The surface this nanobody covers on the bacterial ribonuclease VapC is mostly helical, with a hydrophobic patch bordered by arginines and acidic side chains.

Target sequence: MVALPDLVLDTHACIFALVAPHRLGRRARAAMRRVEQGRETAWIPAVVLAEVALLRELRRIDIGHADVRDALEEIPSLRFLPLDLPQLDEFVAAGAIREAFDRLIIAAARSVGAKLVTRDARIQESGLVQTVWD

Starting nanobody: QVQLQESGGGLVQAGGSLRLSCAASGRTDDIYLVGWFRQAPGKEREFVAAVRWYSSRTYNADSVKGRFTISRDNAKNTVSLQMNSLKPEDTAVYYCAASESLLLKRSLFGYWGQGTQVTVSS

Predicted structure:
């Protein structure tokens, strides 16, 4: 099996790709096109699913856990990334990031050597992970 | 900036077949789903079938399973709906629709054709 360049989606990127693709940055939208084409794999970390569920509970978004699960079943190049010890090792190393969910998402991307699809300027400027947006 | 044009509608006897086509033009790079919806007089528009633009994955409403087959011709940027064993209750205006979203939900289809009439007589 040939390893392809891999992406990790942060929570906003995941939501936008699923229901609001016009809100993706130019390079993020191009990356998601390659994912739908089967040319790249995008990983959705466990913490992103947790955050989607939380945002739905708070009525901040209109999609929920079931919608993300449907997408994972239907799009083979969209893959679930379980939380594991290598991610927690990267979490420990990423102490400069104070918000726990952001830190776990960066850790997920670092643990698999993936680019992080994110619009968050602080993450983009951190140098902790290569990012994709505009 | 995607334009969709349906063709292939018409009058057919119950038990017969029709093949609908939908030609997509314009900026189609970000179209992920193309599907067919239908609207009978006095009823709401309902989902019929969809196909993922870049994969072979298809979806059918229960009411048409086993009778209708959706397919895509990548070379021609067209999607077809083969309708077999047609019944009078299949009579409707059939609309091609396209979505730039990864989820298959009716509300996320942002591009619509003008519709083509299918009439199935007894």
């Amino acid at each position: 099996m040939v390893a392809l360049p891999d992406l990790v989606l942060d929570t906003h990127a995941c939501i936008f790709a699923l229901v609001a693709p016009h809100r993706l940055g130019r390079r993020a939208r191009a990356a998601m096109r390659r994912v739908e084409q089967g040319r790249e794999t995008a990983w959705i970390p466990a913490v992103v699913l947790a955050e989607v569920a939380l945002l739905r509970e708070l009525r901040r978004i209109d999609i929920g856990h079931a919608d993300v699960r449907d997408a994972l079943e239907e799009i083979p190049s969209l893959r679930f990334l379980p939380l594991d010890l290598p991610q927690l090792d990267e979490f420990v190393a990423a102490g400069a990031i104070r918000e726990a969910f952001d830190r776990l998402i960066i850790a997920a991307a670092r643990s698999v050597g993936a680019k992080l699809v994110t619009r968050d300027a602080r993450i983009q400027e951190s140098g902790l992970v290569q990012t994709v947006w505009d | 900036q995607v334009q969709l044009q349906e063709s292939g509608g018409g009058l057919v006897q119950a038990g017969g077949s029709l093949r609908l086509s939908c030609a997509a033009s314009g900026r189609t790079d970000d179209i992920y789903l193309v599907g067919w919806f239908r609207q009978a007089p006095g009823k709401e528009r309902e989902f019929v079938a969809a196909v993922r633009w870049y994969s072979s994955r298809t979806y059918n409403a229960d009411s048409v399973k086993g009778r209708f087959t959706i397919s895509r011709d990548n070379a021609k940027n067209t999607v077809s709906l083969q309708m077999n064993s047609l019944k009078p209750e299949d009579t409707a205006v059939y609309y091609c629709a396209a979505s730039e979203s990864l989820l298959l939900k009716r509300s996320l289809f942002g591009y619509w054709g003008q519709g083509t009439q299918v009439t199935v007589s007894s």

Numbering runs sequentially along each chain, not by an antibody scheme. Every structure and outcome here is computed, and none is measured at the bench. Each trial edits the working design, the best one so far.

## Trial 1: Asp30

Q: In the binder's CDR1 loop, Asp30 forms salt bridges with target Arg29 and Arg33. Would glutamate in place of Asp30 likely compromise the hold?

A: Yes, the predicted hold weakens, so aspartate stays. Glutamate bridges only to Arg29, suggesting that the shorter side chain sits better between the two arginines.

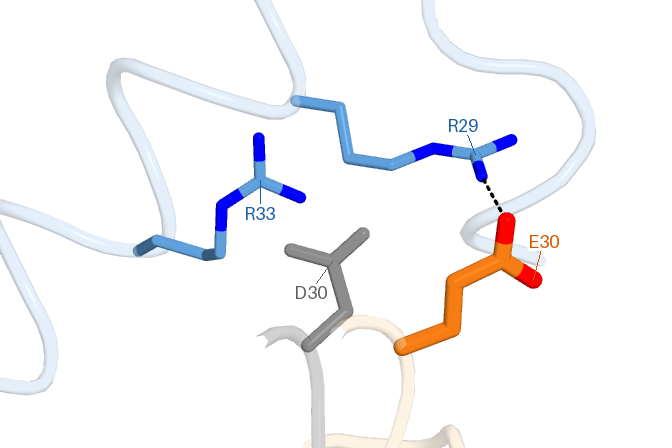
Glutamate (orange) in place of Asp30 (gray), with target Arg29 and Arg33 (blue). Throughout, dashed lines are the polar contacts of just the one model drawn; the text goes by what most predictions agree on, which may be fewer bonds.

## Trial 2: Arg52

Q: In CDR2, Arg52 pairs with target Glu36 and Glu74 and rests against Ile75. Where does glutamine in place of Arg52 stand relative to the working design?

A: Far behind in predicted binding, so arginine stays. No reliable bound arrangement emerges, perhaps because a shorter, neutral side chain cannot complement this acidic region.

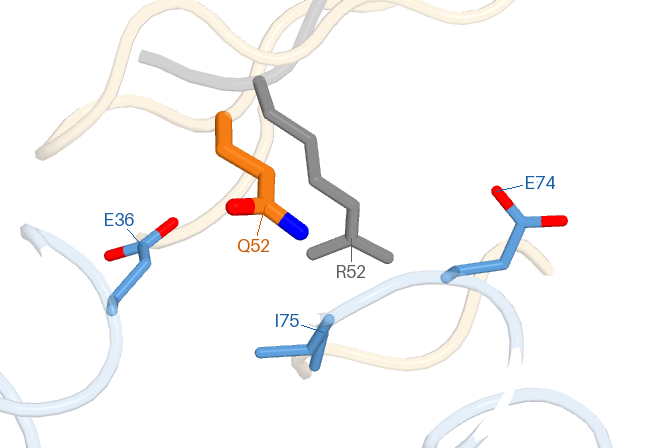
Glutamine in place of Arg52, with target Glu36, Glu74 and Ile75.

## Trial 3: Tyr32

Q: CDR1's Tyr32 lies against target Arg33 and Glu36 and hydrogen-bonds to the Arg33 backbone. Does alanine in place of Tyr32 reduce binding?

A: No, predicted binding increases, and the edit is kept. Alanine only grazes Glu36, but in CDR3, Ser101 now meets target Val19 and Leu102 gains a backbone hydrogen bond with target Leu18. Removing the ring may let CDR3 settle, although binder Arg52 loses its bridge to Glu36.

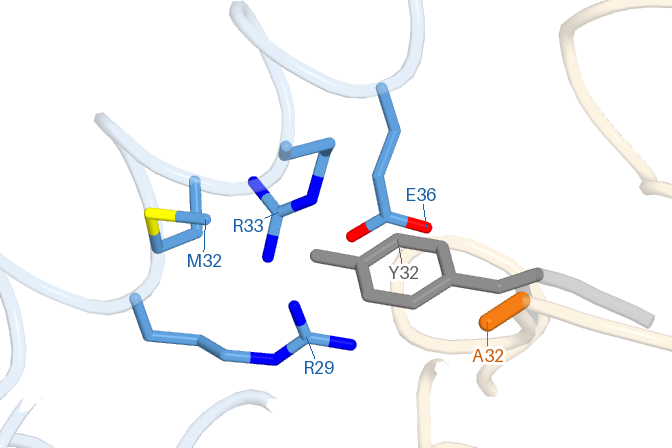
Alanine in place of Tyr32, with target Arg29, Met32, Arg33 and Glu36.

## Trial 4: Ala32

Q: Binder Ala32 just brushes target Glu36. May I ask whether lysine in place of Ala32 loosens the hold?

A: Yes, the modelled hold is greatly reduced, and alanine stays. Lysine forms a salt bridge with Glu36 and reaches target Pro21, but binder Leu102 and Leu103 each lose a backbone hydrogen bond. Its bulk probably displaces CDR3.

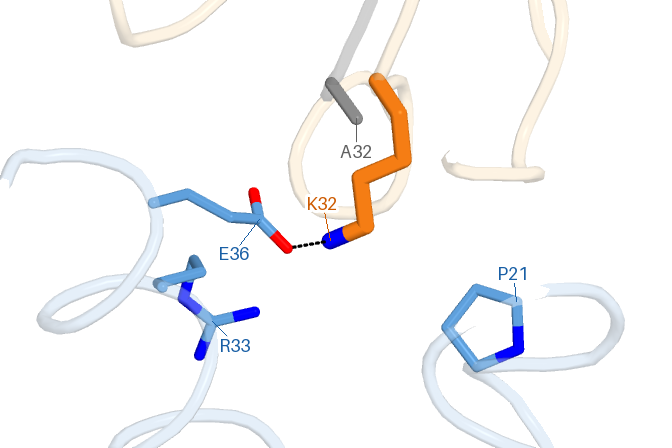
Lysine in place of Ala32, with target Pro21, Arg33 and Glu36.

## Trial 5: Ser56 and Lys105

Q: CDR2's Ser56 has no lasting target contact, while CDR3's Lys105 pairs with target Asp67. Glycine in place of Ser56, together with arginine in place of Lys105, would impair recognition. True?

A: Not true; predicted recognition improves, and both edits carry forward. Glycine likewise finds no regular partner, and arginine keeps the salt bridge. The contacts do not explain the gain, and neither edit can be credited alone.

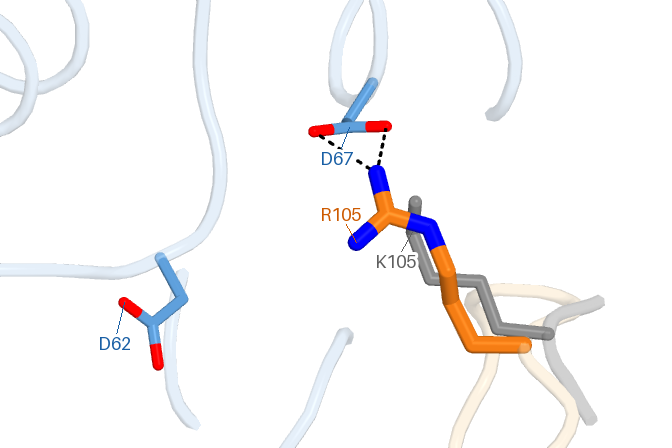
Arginine in place of Lys105, with target Asp62 and Asp67.

## Trial 6: Leu102

Q: CDR3's Leu102 nestles among target Ala17, Leu18, Glu36 and Ile75, with backbone hydrogen bonds to the first two. Does valine in place of Leu102 make a better or a worse binder?

A: A far worse one, by prediction, so leucine stays. Valine retains Glu36 and Ile75 but loses both packing and hydrogen bonds at Ala17 and Leu18. It seems too short to span the site.

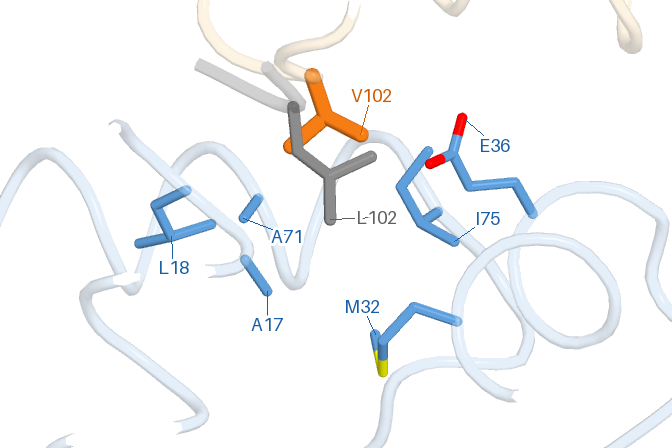
Valine in place of Leu102, with target Ala17, Leu18, Glu36 and Ile75.

## Trial 7: Leu104

Q: CDR3's Leu104 makes no consistent contact with the target. Would phenylalanine in place of Leu104 likely compromise the hold?

A: Unlikely; the hold is predicted to tighten, and phenylalanine joins the working design. The ring only skims target Glu74, and binder Arg57 loses a hydrogen bond to the backbone of target Glu73, so the contacts leave the improvement unexplained.

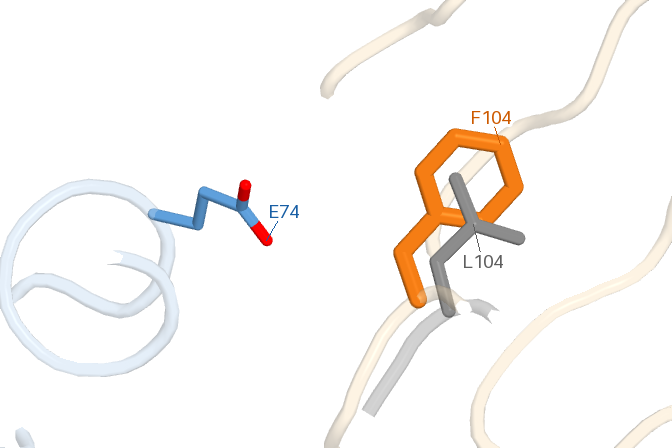
Phenylalanine in place of Leu104, with target Glu74.

## Trial 8: Leu108

Q: CDR3's Leu108 leans on target Val19. Where does tryptophan in place of Leu108 stand against the working design?

A: Far behind in computed binding, so leucine stays. Tryptophan touches target Val19 and Ile63, and new contacts appear elsewhere, but binder Leu103 comes off Val19. The large ring may force the loop into a poorer fit.

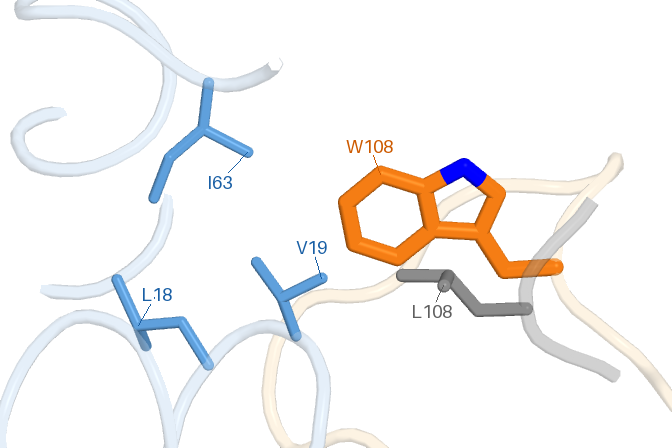
Tryptophan in place of Leu108, with target Leu18, Val19 and Ile63.

## Trial 9: Leu102

Q: Binder Leu102 still spans target Ala17, Leu18, Glu36 and Ile75. Does phenylalanine in place of Leu102 reduce binding?

A: Yes, predicted binding falls, and the edit is dropped. The ring keeps those neighbours and adds target Met32, but the backbone hydrogen bond to Leu18 disappears. Taken with valine, this suggests a site matched to leucine's size and shape.

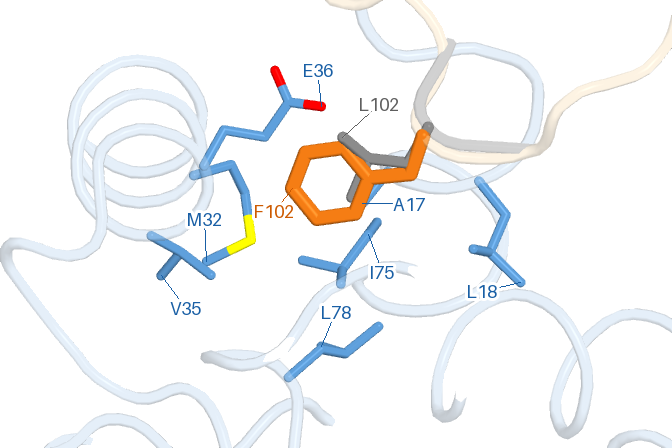
Phenylalanine in place of Leu102, with target Ala17, Leu18, Met32, Glu36 and Ile75.

## Trial 10: Ser101

Q: CDR3's Ser101 sits against target Val19. Might I ask whether asparagine in place of Ser101 weakens the hold?

A: No, the modelled hold is about the same, and the working design keeps serine. Asparagine still touches Val19 and adds a hydrogen bond to the backbone of target Ala20, while binder Leu108 leaves Val19. The gain and loss may cancel.

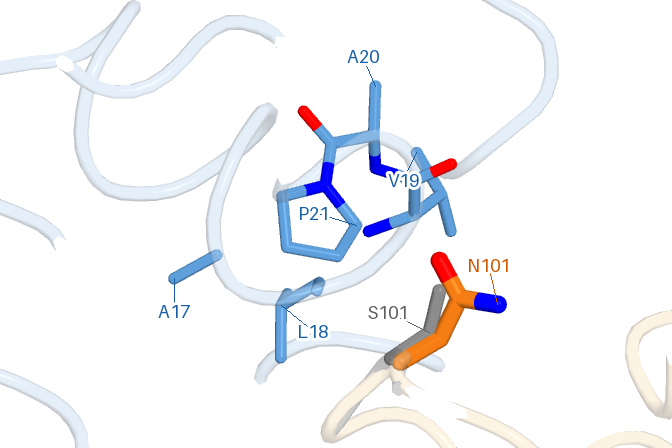
Asparagine in place of Ser101, with target Ala17 through Pro21.

## Trial 11: Ala32

Q: Binder Ala32 has only a glancing contact with target Glu36. Asparagine in place of Ala32 would impair recognition. True?

A: True, predicted recognition is impaired, so alanine stays. Asparagine presses against Glu36 and binder Arg52 regains its bridge there, but binder Tyr54 and Ser101 lose contact with target Arg33 and Val19, respectively. Again, extra bulk here seems to unsettle the other loops.

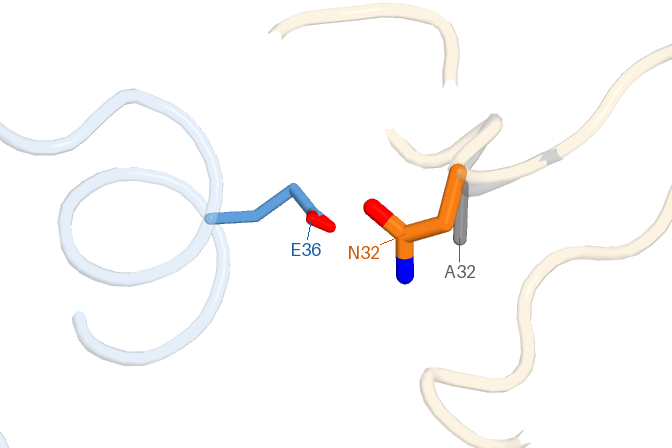
Asparagine in place of Ala32, with target Glu36.

## Trial 12: Arg57 and Ser101

Q: CDR2's Arg57 lies against target Glu74, and CDR3's Ser101 against target Val19. Do serine in place of Arg57 and alanine in place of Ser101 together make a better or a worse binder?

A: Neither; predicted binding stays comparable, and the pair is not adopted. The new serine has no stable target contact, while alanine keeps Val19. Apparently neither the Arg57 contact nor the Ser101 hydroxyl is essential, though the edits could offset each other.

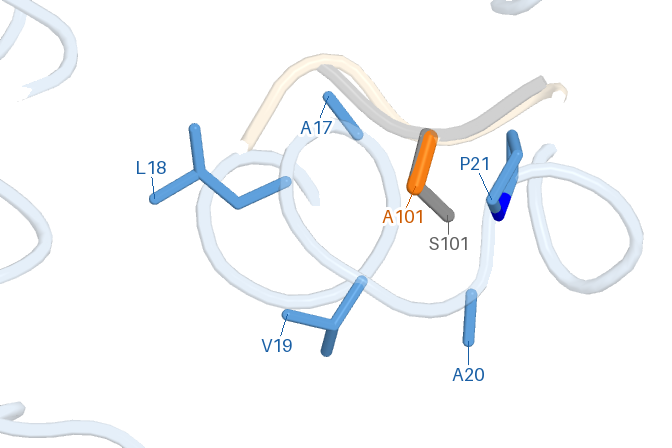
Alanine in place of Ser101, with target Ala17 through Pro21.

## Trial 13: Ile31 and Arg52

Q: CDR1's Ile31 grazes target Glu36, while CDR2's Arg52 pairs with target Glu74 and touches Ile75. Would arginine in place of Ile31, with valine in place of Arg52, likely compromise the hold?

A: Yes, the predicted hold suffers greatly, and both edits are dropped. The binder cannot be placed on the target with confidence. The earlier glutamine result makes losing Arg52 a plausible cause, but this trial cannot separate the two edits.

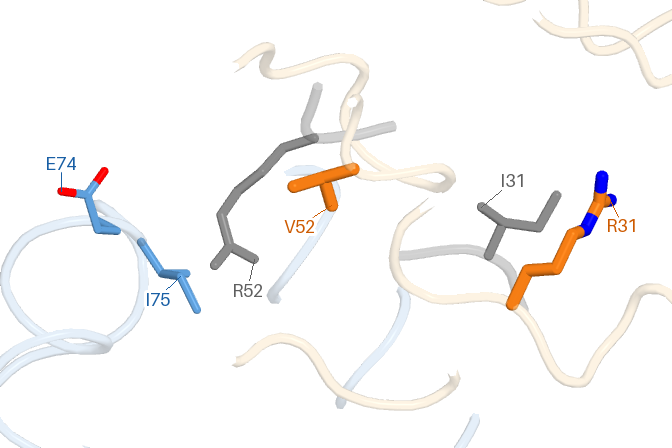
Valine in place of Arg52 and arginine in place of Ile31, with target Glu74 and Ile75.

## Trial 14: Leu103

Q: CDR3's Leu103 covers target Leu18, Val19 and Asp67 and shares a backbone hydrogen bond with Leu18. Where does threonine in place of Leu103 stand relative to the working design?

A: Behind it in predicted binding, so leucine stays. Threonine keeps that bond and adds another to the Leu18 backbone, but the packing is gone. A polar bond seems a poor trade for covering this hydrophobic patch.

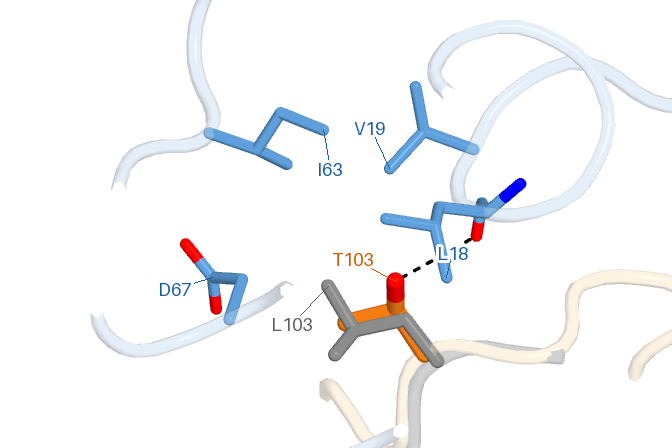
Threonine in place of Leu103, with target Leu18, Val19, Ile63 and Asp67.

## Trial 15: Ala32

Q: Binder Ala32 remains in light contact with target Glu36. Does aspartate in place of Ala32 reduce binding?

A: Yes, computed binding drops sharply, and alanine stays. Aspartate puts a negative charge beside Glu36, and binder Tyr54 comes away from target Arg33. Repulsion probably adds to the cost of a larger side chain.

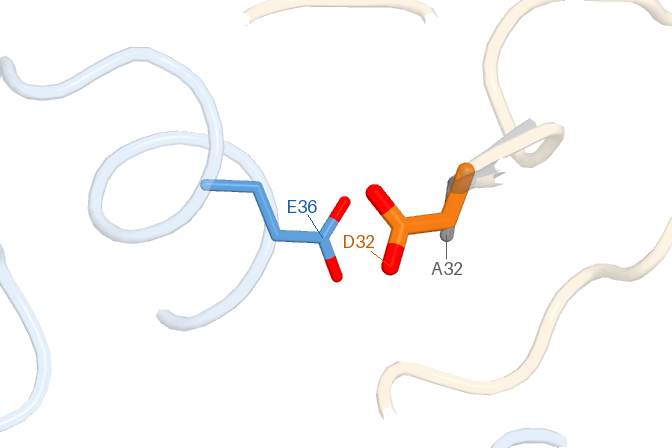
Aspartate in place of Ala32, with target Glu36.

## What the predictions favor

The best design overall carries alanine in place of Tyr32, glycine in place of Ser56, phenylalanine in place of Leu104 and arginine in place of Lys105. It is predicted to bind far better than the start, with a confidently modelled interface.

Final sequence: QVQLQESGGGLVQAGGSLRLSCAASGRTDDIALVGWFRQAPGKEREFVAAVRWYSGRTYNADSVKGRFTISRDNAKNTVSLQMNSLKPEDTAVYYCAASESLLFRRSLFGYWGQGTQVTVSS

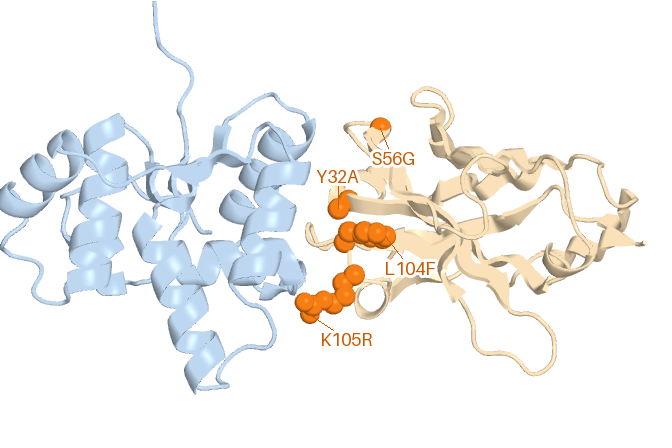
The final complex, with the target pale blue, the binder pale orange and side chains that differ from the start as orange spheres.

The predictions favor leucines at binder positions 102, 103 and 108, covering the target's Ala17 to Val19 patch, with the first two also bonded backbone to backbone. Around this core they favor complementary charges: binder Asp30 between target Arg29 and Arg33, binder Arg52 at target Glu74, and binder Arg105 at target Asp67. Binder Asp29, Tyr54, Tyr59 and Glu100 also make contacts, but their importance is untested.

Binder position 32 fares best with small, neutral alanine, and 104 prefers phenylalanine to leucine, while 57 and 101 appear tolerant. The predictions advise against replacing Arg52, lengthening Asp30, putting bulk or charge at position 32, or exchanging the core leucines for smaller, polar or aromatic residues, even when the exchange brings new contacts.